Substitutions in a minibinder against bacteriohemerythrin

An arginine at the start of a helix, just beyond a glycine-rich turn, stands out on this face of bacteriohemerythrin from Oscillospiraceae. The binder is a helical protein of 80 residues. Structures and effects on binding all come from a prediction model, so they are plausible estimates rather than measurements.

Target: MAFSFTKDLETGNVQIDAEHKQLIAAVNALLEACQQGKGRAQLESAINFLADYTKTHFAHEERLQQSCRYPQYEAHKKWHTDFIAQIQQLRDKFLAQGATLLLVGEVNGKTSLLISHIKSADLALAKYLREHEAK

Starting binder: SNLEMLMMMAVFREIQAEFGENDREAERYLREFMRAYRRGDRKEMERIFKGIIKHLRDEKGISDRELREMREVERYLFNQ

Predicted starting complex, target first:
Amino acid sequence: MAFSFTKDLETGNVQIDAEHKQLIAAVNALLEACQQGKGRAQLESAINFLADYTKTHFAHEERLQQSCRYPQYEAHKKWHTDFIAQIQQLRDKFLAQGATLLLVGEVNGKTSLLISHIKSADLALAKYLREHEAK
Amino acid sequence: SNLEMLMMMAVFREIQAEFGENDREAERYLREFMRAYRRGDRKEMERIFKGIIKHLRDEKGISDRELREMREVERYLFNQ
Repeated sequence: MAFSFTKDLETGNVQIDAEHKQLIAAVNALLEACQQGKGRAQLESAINFLADYTKTHFAHEERLQQSCRYPQYEAHKKWHTDFIAQIQQLRDKFLAQGATLLLVGEVNGKTSLLISHIKSADLALAKYLREHEAK
Repeated sequence: SNLEMLMMMAVFREIQAEFGENDREAERYLREFMRAYRRGDRKEMERIFKGIIKHLRDEKGISDRELREMREVERYLFNQ
């Protein structure tokens, strides 16, 4: 199954939307590798991408949230912090034991969780910004 | 949930490619597992997964390491 960049992921912010496209491409590369039985071979690249992407994307989103005094800032920052810690745990597992079947499954689960978060959280922020910017 | 389904599809595809290349029985097990998943039939899901492990062990001669990896996935999915 492949994800497409859709209206569900468009915020209207140029940098945020570019980051969403990068995420979709990386997730689809992992899914394609899994469909070919090469998920373990793609695993290091996927984990490294997630670690870098979340640090950059979450920091950018948090700056936007602070700039507009977004009411859910603290809850989102906690979610971001916890998610980054979970990605570090997966990276630690990879470094300790290499690519395993379970780790392939766990990384795919985290990519899906991240996409779901972005669909709900980033779009809600974009809506909030539009409503308060117009006033 | 859709997260569990995506994880399961990725894991099963790895199993097919690594152990069951050109294995119609493994593909049948995957289809039956996904059908049980859509019905929410957790007991049938577990039965089918155990059947996959037995098939790979008995017919494909997977290594002890590969068997441990399969059982690790089984515990994650069915032992709460």

The arginine is target R40, which forms salt bridges with binder E14 and E18 on the first helix and E69 on the fourth. The fourth helix also covers target L101 and L102, while the first runs past target G105, N108 and S112. The starting binder is the initial lead, and each variant is made from and compared with the current lead.

A10->L with E14->K is predicted to impair binding. Binder A10 sits against target N108, and E14 both pairs with target R40 and hydrogen-bonds to the G39 backbone. The variant cannot be placed reliably. Lysine may repel the arginine, or leucine may crowd N108.

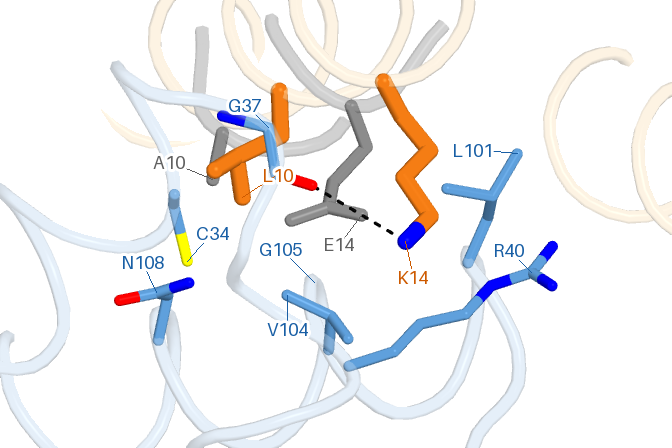
E14->K and A10->L near target R40, L101 and N108, with old side chains gray, new ones orange and target residues blue. Each close-up shows one of several predicted models, with close polar atoms joined by dashes; a bond that most other predictions lack is treated as absent in the text.

For E14->R, F19->Y and E69->K, the predicted effect is negative. Binder F19 has no consistent target contact, but both glutamates pair with target R40. Making them positive plausibly turns attraction into repulsion, and the model finds no dependable fit.

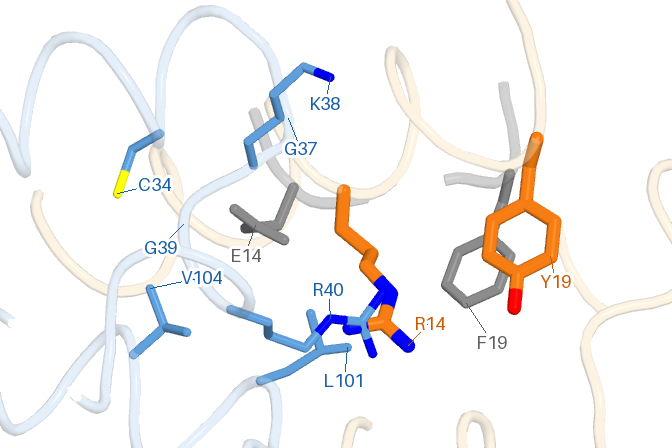
E14->R and F19->Y, overlaid on the earlier pose, near target G39, R40 and L101.

L6->Q with E14->L is predicted to improve binding, and becomes the current lead. Binder Q6 stays against target S112 but leaves M1. L14 gives up the salt bridge and hydrogen bond while still touching target G37, L101 and V104, and binder I15 now reaches L101. Better nonpolar contact may repay the loss, though glutamine could also contribute.

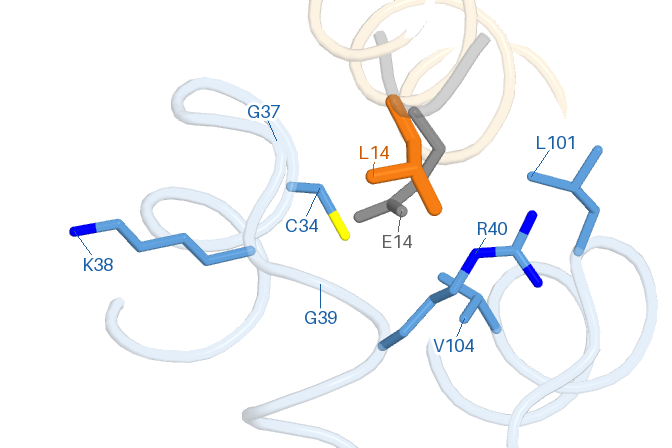
E14->L beside target G37, R40, L101 and V104.

The variant carrying Q6->F, E69->Y and Y76->W is expected to be a much weaker binder. Its placement is uncertain. Tyrosine cannot replace the salt bridge from binder E69 to target R40, and larger rings may fit poorly where Q6 meets target S112 and Y76 meets target L102.

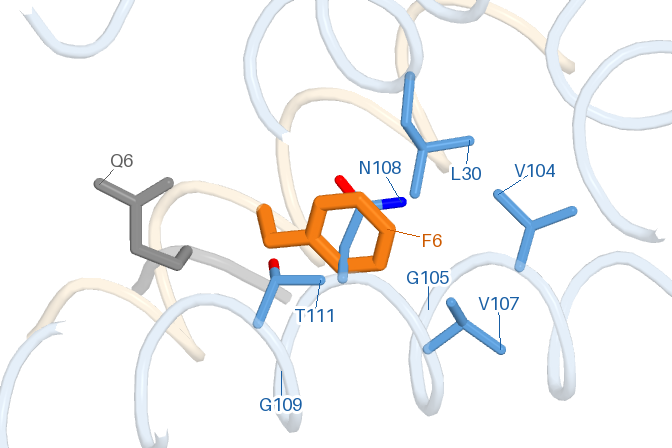
Q6->F, overlaid on the earlier pose, near target G105, N108 and G109.

L3->M, R13->A and E18->R together have a strongly negative predicted effect. In the lead, binder L3 touches target G109, R13 touches target Q35, and E18 pairs with target R40. No clear binding mode survives, perhaps because arginine now faces arginine.

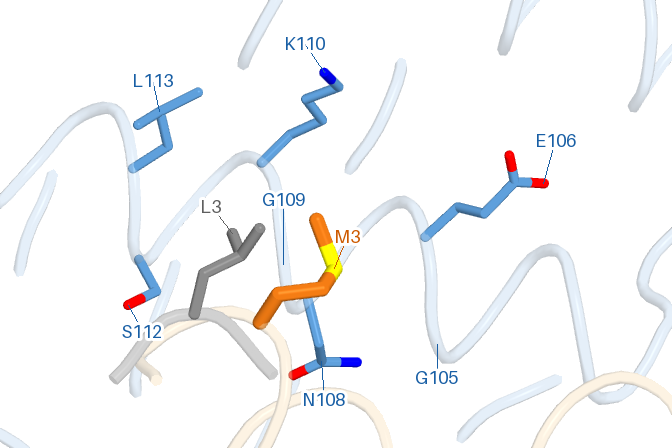
L3->M, overlaid on the earlier pose, near target G109, K110 and L113.

L14->Y with E72->D is predicted to impair binding greatly. The model cannot settle on a complex. Tyrosine may be too bulky for the space binder L14 occupies among target G37, L101 and V104, and the shorter D72 may fall short of target L102.

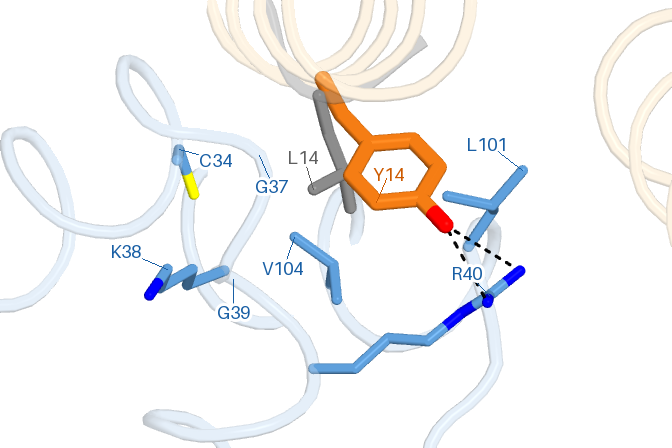
L14->Y among target G37, L101 and V104.

With E18->F and Y76->D, the predicted effect is strongly negative. The pair removes a salt bridge to target R40 and replaces the ring on target L102 with a small charged group. Either could explain why the variant docks unreliably.

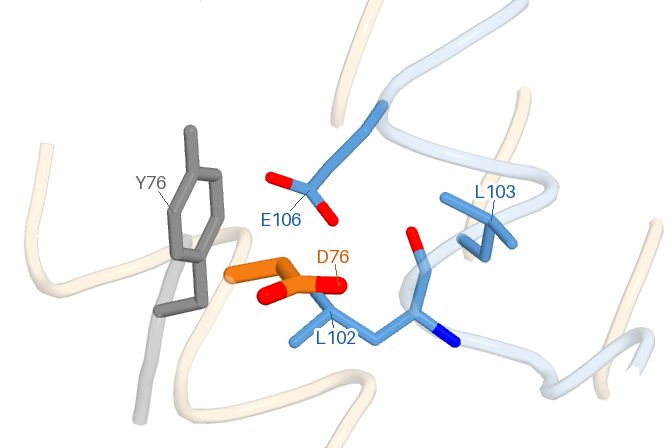
Y76->D, overlaid on the earlier pose, near target L102, L103 and E106.

Q6->L, L14->F and A17->S give what is expected to be a far weaker binder. No trustworthy arrangement emerges. Leucine at binder position 6 is compatible with the starting complex, and A17 only grazes target C34 through G37, so suspicion falls mainly on the ring at 14.

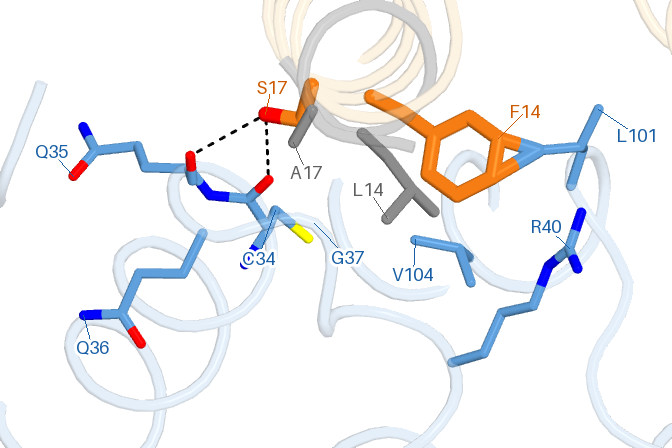
L14->F and A17->S near target C34, Q36, G37 and L101.

L3->E, R13->L and E21->R are predicted to improve binding greatly, and all three enter the current lead. Binder E3 keeps the contact with target G109 and adds a salt bridge to K110. L13 touches target C34 as well as Q35, binder L14 also reaches C34, and R21 goes from no regular contact to brushing target Q36 and G37. The new charge pair and wider nonpolar contact are both plausible contributors.

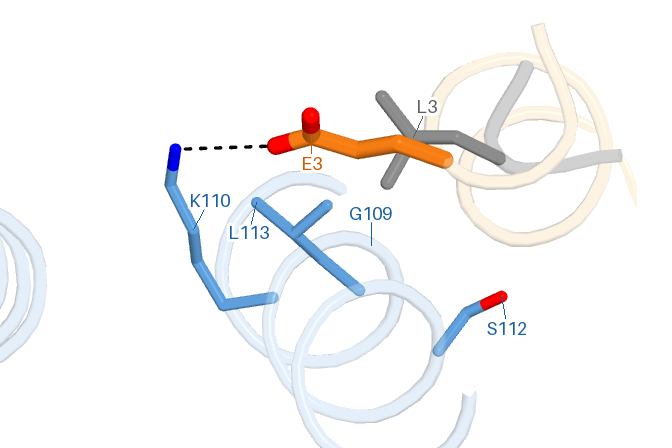
L3->E beside target G109, K110 and L113.

For M34->Q with E69->R, the predicted effect is strongly negative. Binder M34, on the second helix, rests against target M1, while E69 engages target R40 and the L101 backbone. Arginine supplies neither the negative charge nor the hydrogen-bond acceptor, which may be why the complex is poorly defined.

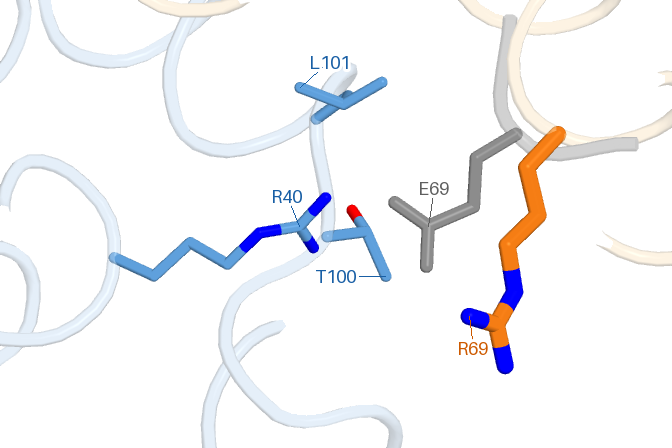
E69->R, overlaid on the earlier pose, near target R40, T100 and L101.

L13->G, L14->I and E69->N are predicted to impair binding severely. The variant has no convincing placement. Glycine removes the side chain on target C34 and Q35 and may loosen the helix, isoleucine branches closer to the backbone than leucine, and asparagine lacks the charge to pair with target R40.

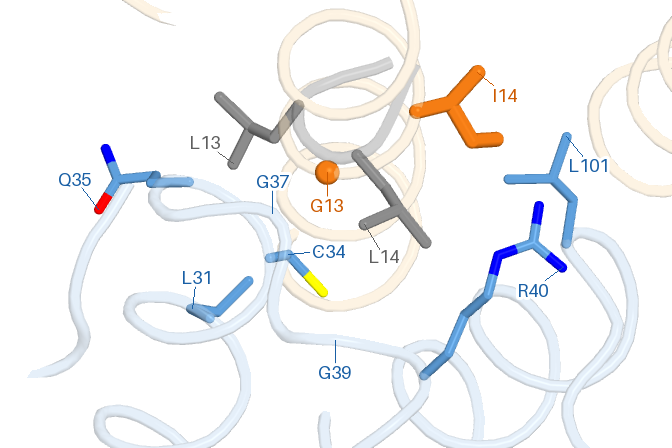
L14->I and L13->G, overlaid on the earlier pose, near target C34, Q35 and L101.

The combination of L14->R and E69->K is expected to be a much weaker binder. A nonpolar contact with target L101 and V104 and a salt bridge to R40 give way to positive groups near that arginine. Repulsion would account for the lack of a reliable fit.

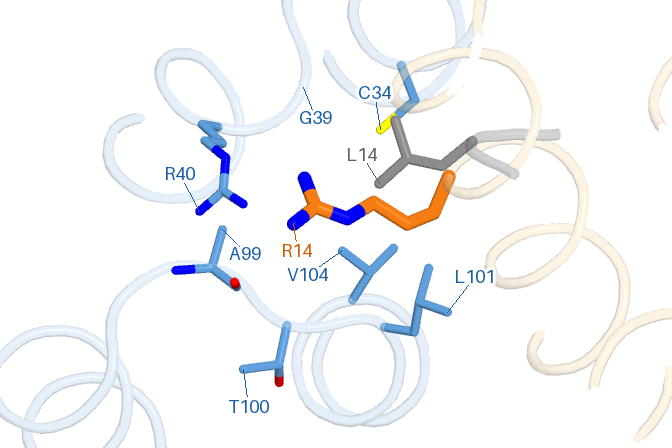
L14->R near target G39, R40 and L101.

L14->W, E18->K and E69->S have a strongly negative predicted effect. The variant removes both acidic partners of target R40 and puts a large ring beside the G37 turn. The model cannot position it with confidence, and the causes cannot be separated.

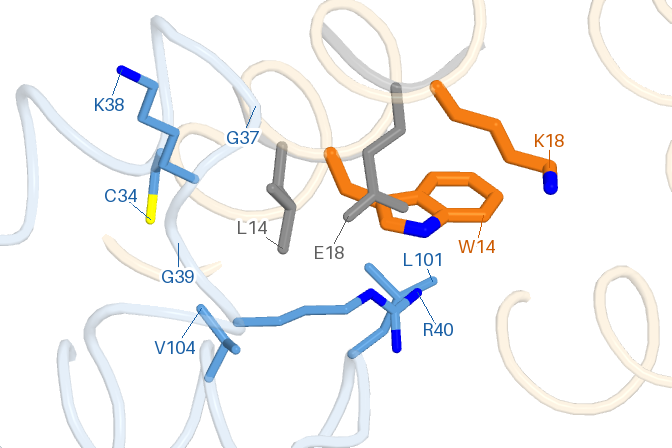
L14->W and E18->K, overlaid on the earlier pose, near target G37, R40 and L101.

M7->Q with L14->E is predicted to improve binding, making this the current lead. Binder Q7 keeps target G105 but leaves E106. E14 loses target C34 and V104 and regains the hydrogen bond to the G39 backbone, though not its original salt bridge. Binder A17 settles against target Q36 and E18 against G37, while E72 leaves target L102. Both exchanges between glutamate and leucine at 14 thus accompany predicted gains, so the partner substitutions or the changed surroundings may decide the result.

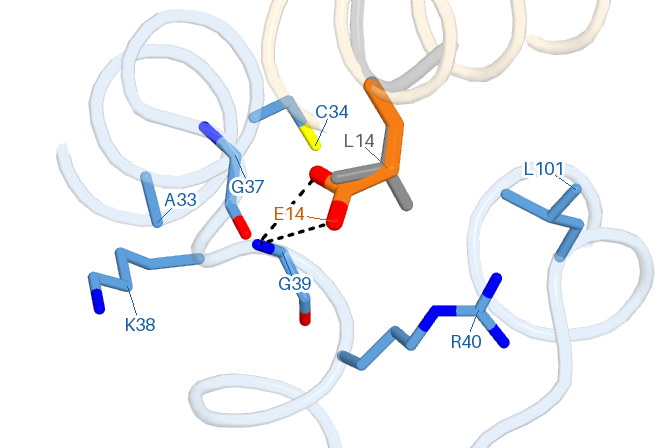
L14->E beside target G37, G39, R40 and L101.

N2->Y with E3->N is predicted to impair binding sharply. Binder Y2 touches target S112 but loses the backbone hydrogen bond made there with N2. N3 keeps target G109 and loses L113 and the salt bridge to K110. Binder E14 gains bonds to target R40, while Q6 and E18 shed contacts. The losses at the start of the helix seem to outweigh the gain.

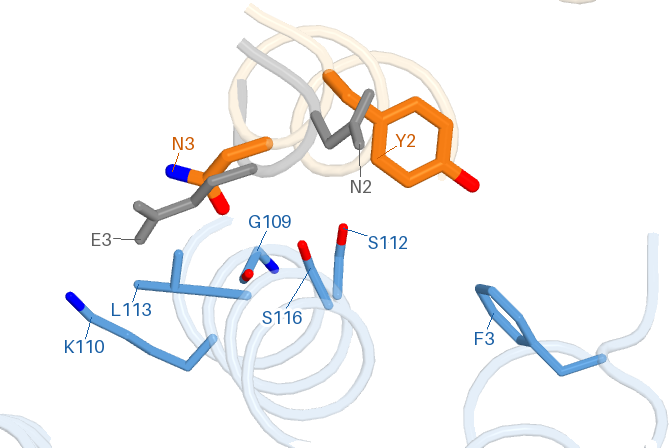
E3->N and N2->Y near target K110, S112 and L113.

For A10->N with E69->D, the predicted effect is negative. Binder N10 adds a hydrogen bond to target N108, as Q7 does to the G105 backbone. The shorter D69 bonds to the target L101 and L102 backbone but misses R40, and binder E3 shifts from target K110 toward S112 and S116. The added hydrogen bonds apparently do not make up for the lost salt bridges.

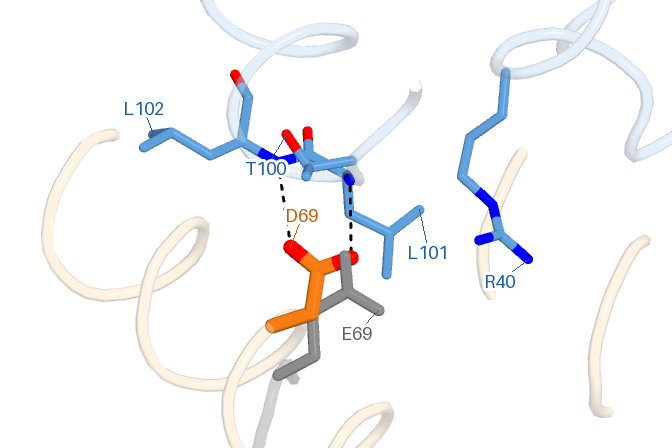
E69->D near target R40, T100, L101 and L102.

M9->L, E69->W and Y76->E are expected to give a far weaker binder. Binder L9 still touches target L31 and E76 still touches target L102, but W69 makes no lasting target contact. Binder Q6 gains hydrogen bonds to target N108, while E18 loosens from target G37 and R40. Losing the links made by E69 is a likely cause, though not an isolated one.

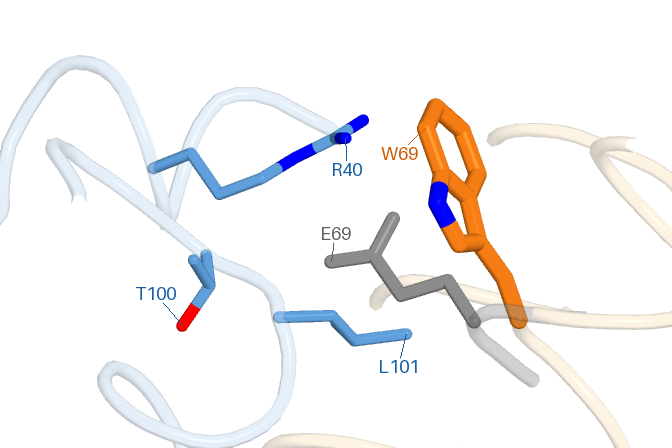
E69->W near target R40, T100 and L101.

The best design carries L3->E, L6->Q, M7->Q, R13->L and E21->R, with glutamate restored at 14. It is expected to be a much stronger binder than the starting design, and its interface is modelled with confidence.

Final binder: SNEEMQQMMAVFLEIQAEFGRNDREAERYLREFMRAYRRGDRKEMERIFKGIIKHLRDEKGISDRELREMREVERYLFNQ

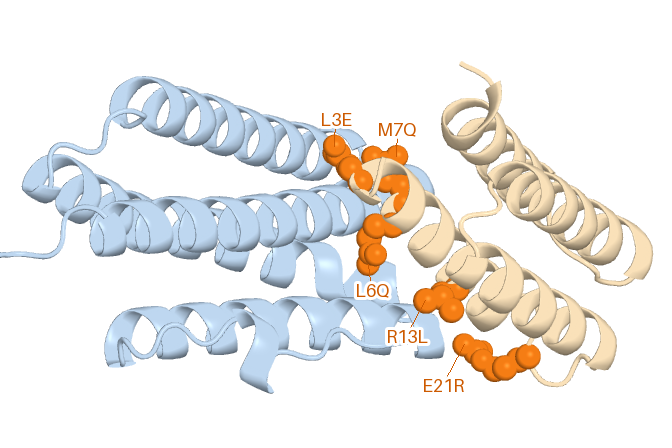
The final complex, target pale blue and binder pale orange, with side chains that differ from the start as orange spheres.

The predictions favor acidic side chains facing the target's positive charges: binder E18 and E69 at target R40, and E3 at target K110. At 69, glutamate reaches both R40 and the L101 backbone, whereas aspartate misses the arginine. Binder position 14 accepts glutamate, which bonds to the target G39 backbone, or leucine, which lies against L101 and V104.

The favored design also puts binder L13 on target C34 and Q35, and I15, V73 and Y76 over target L101 and L102. Along the first helix it keeps N2 at target S112, a small A10 at N108, and glutamines at 6 and 7 beside G109 and G105. Because the substitutions come in groups, each preference is an inference. The predictions argue against positive charges near target R40, aromatic rings at binder position 14, and giving up the salt bridges of binder E3, E18 or E69.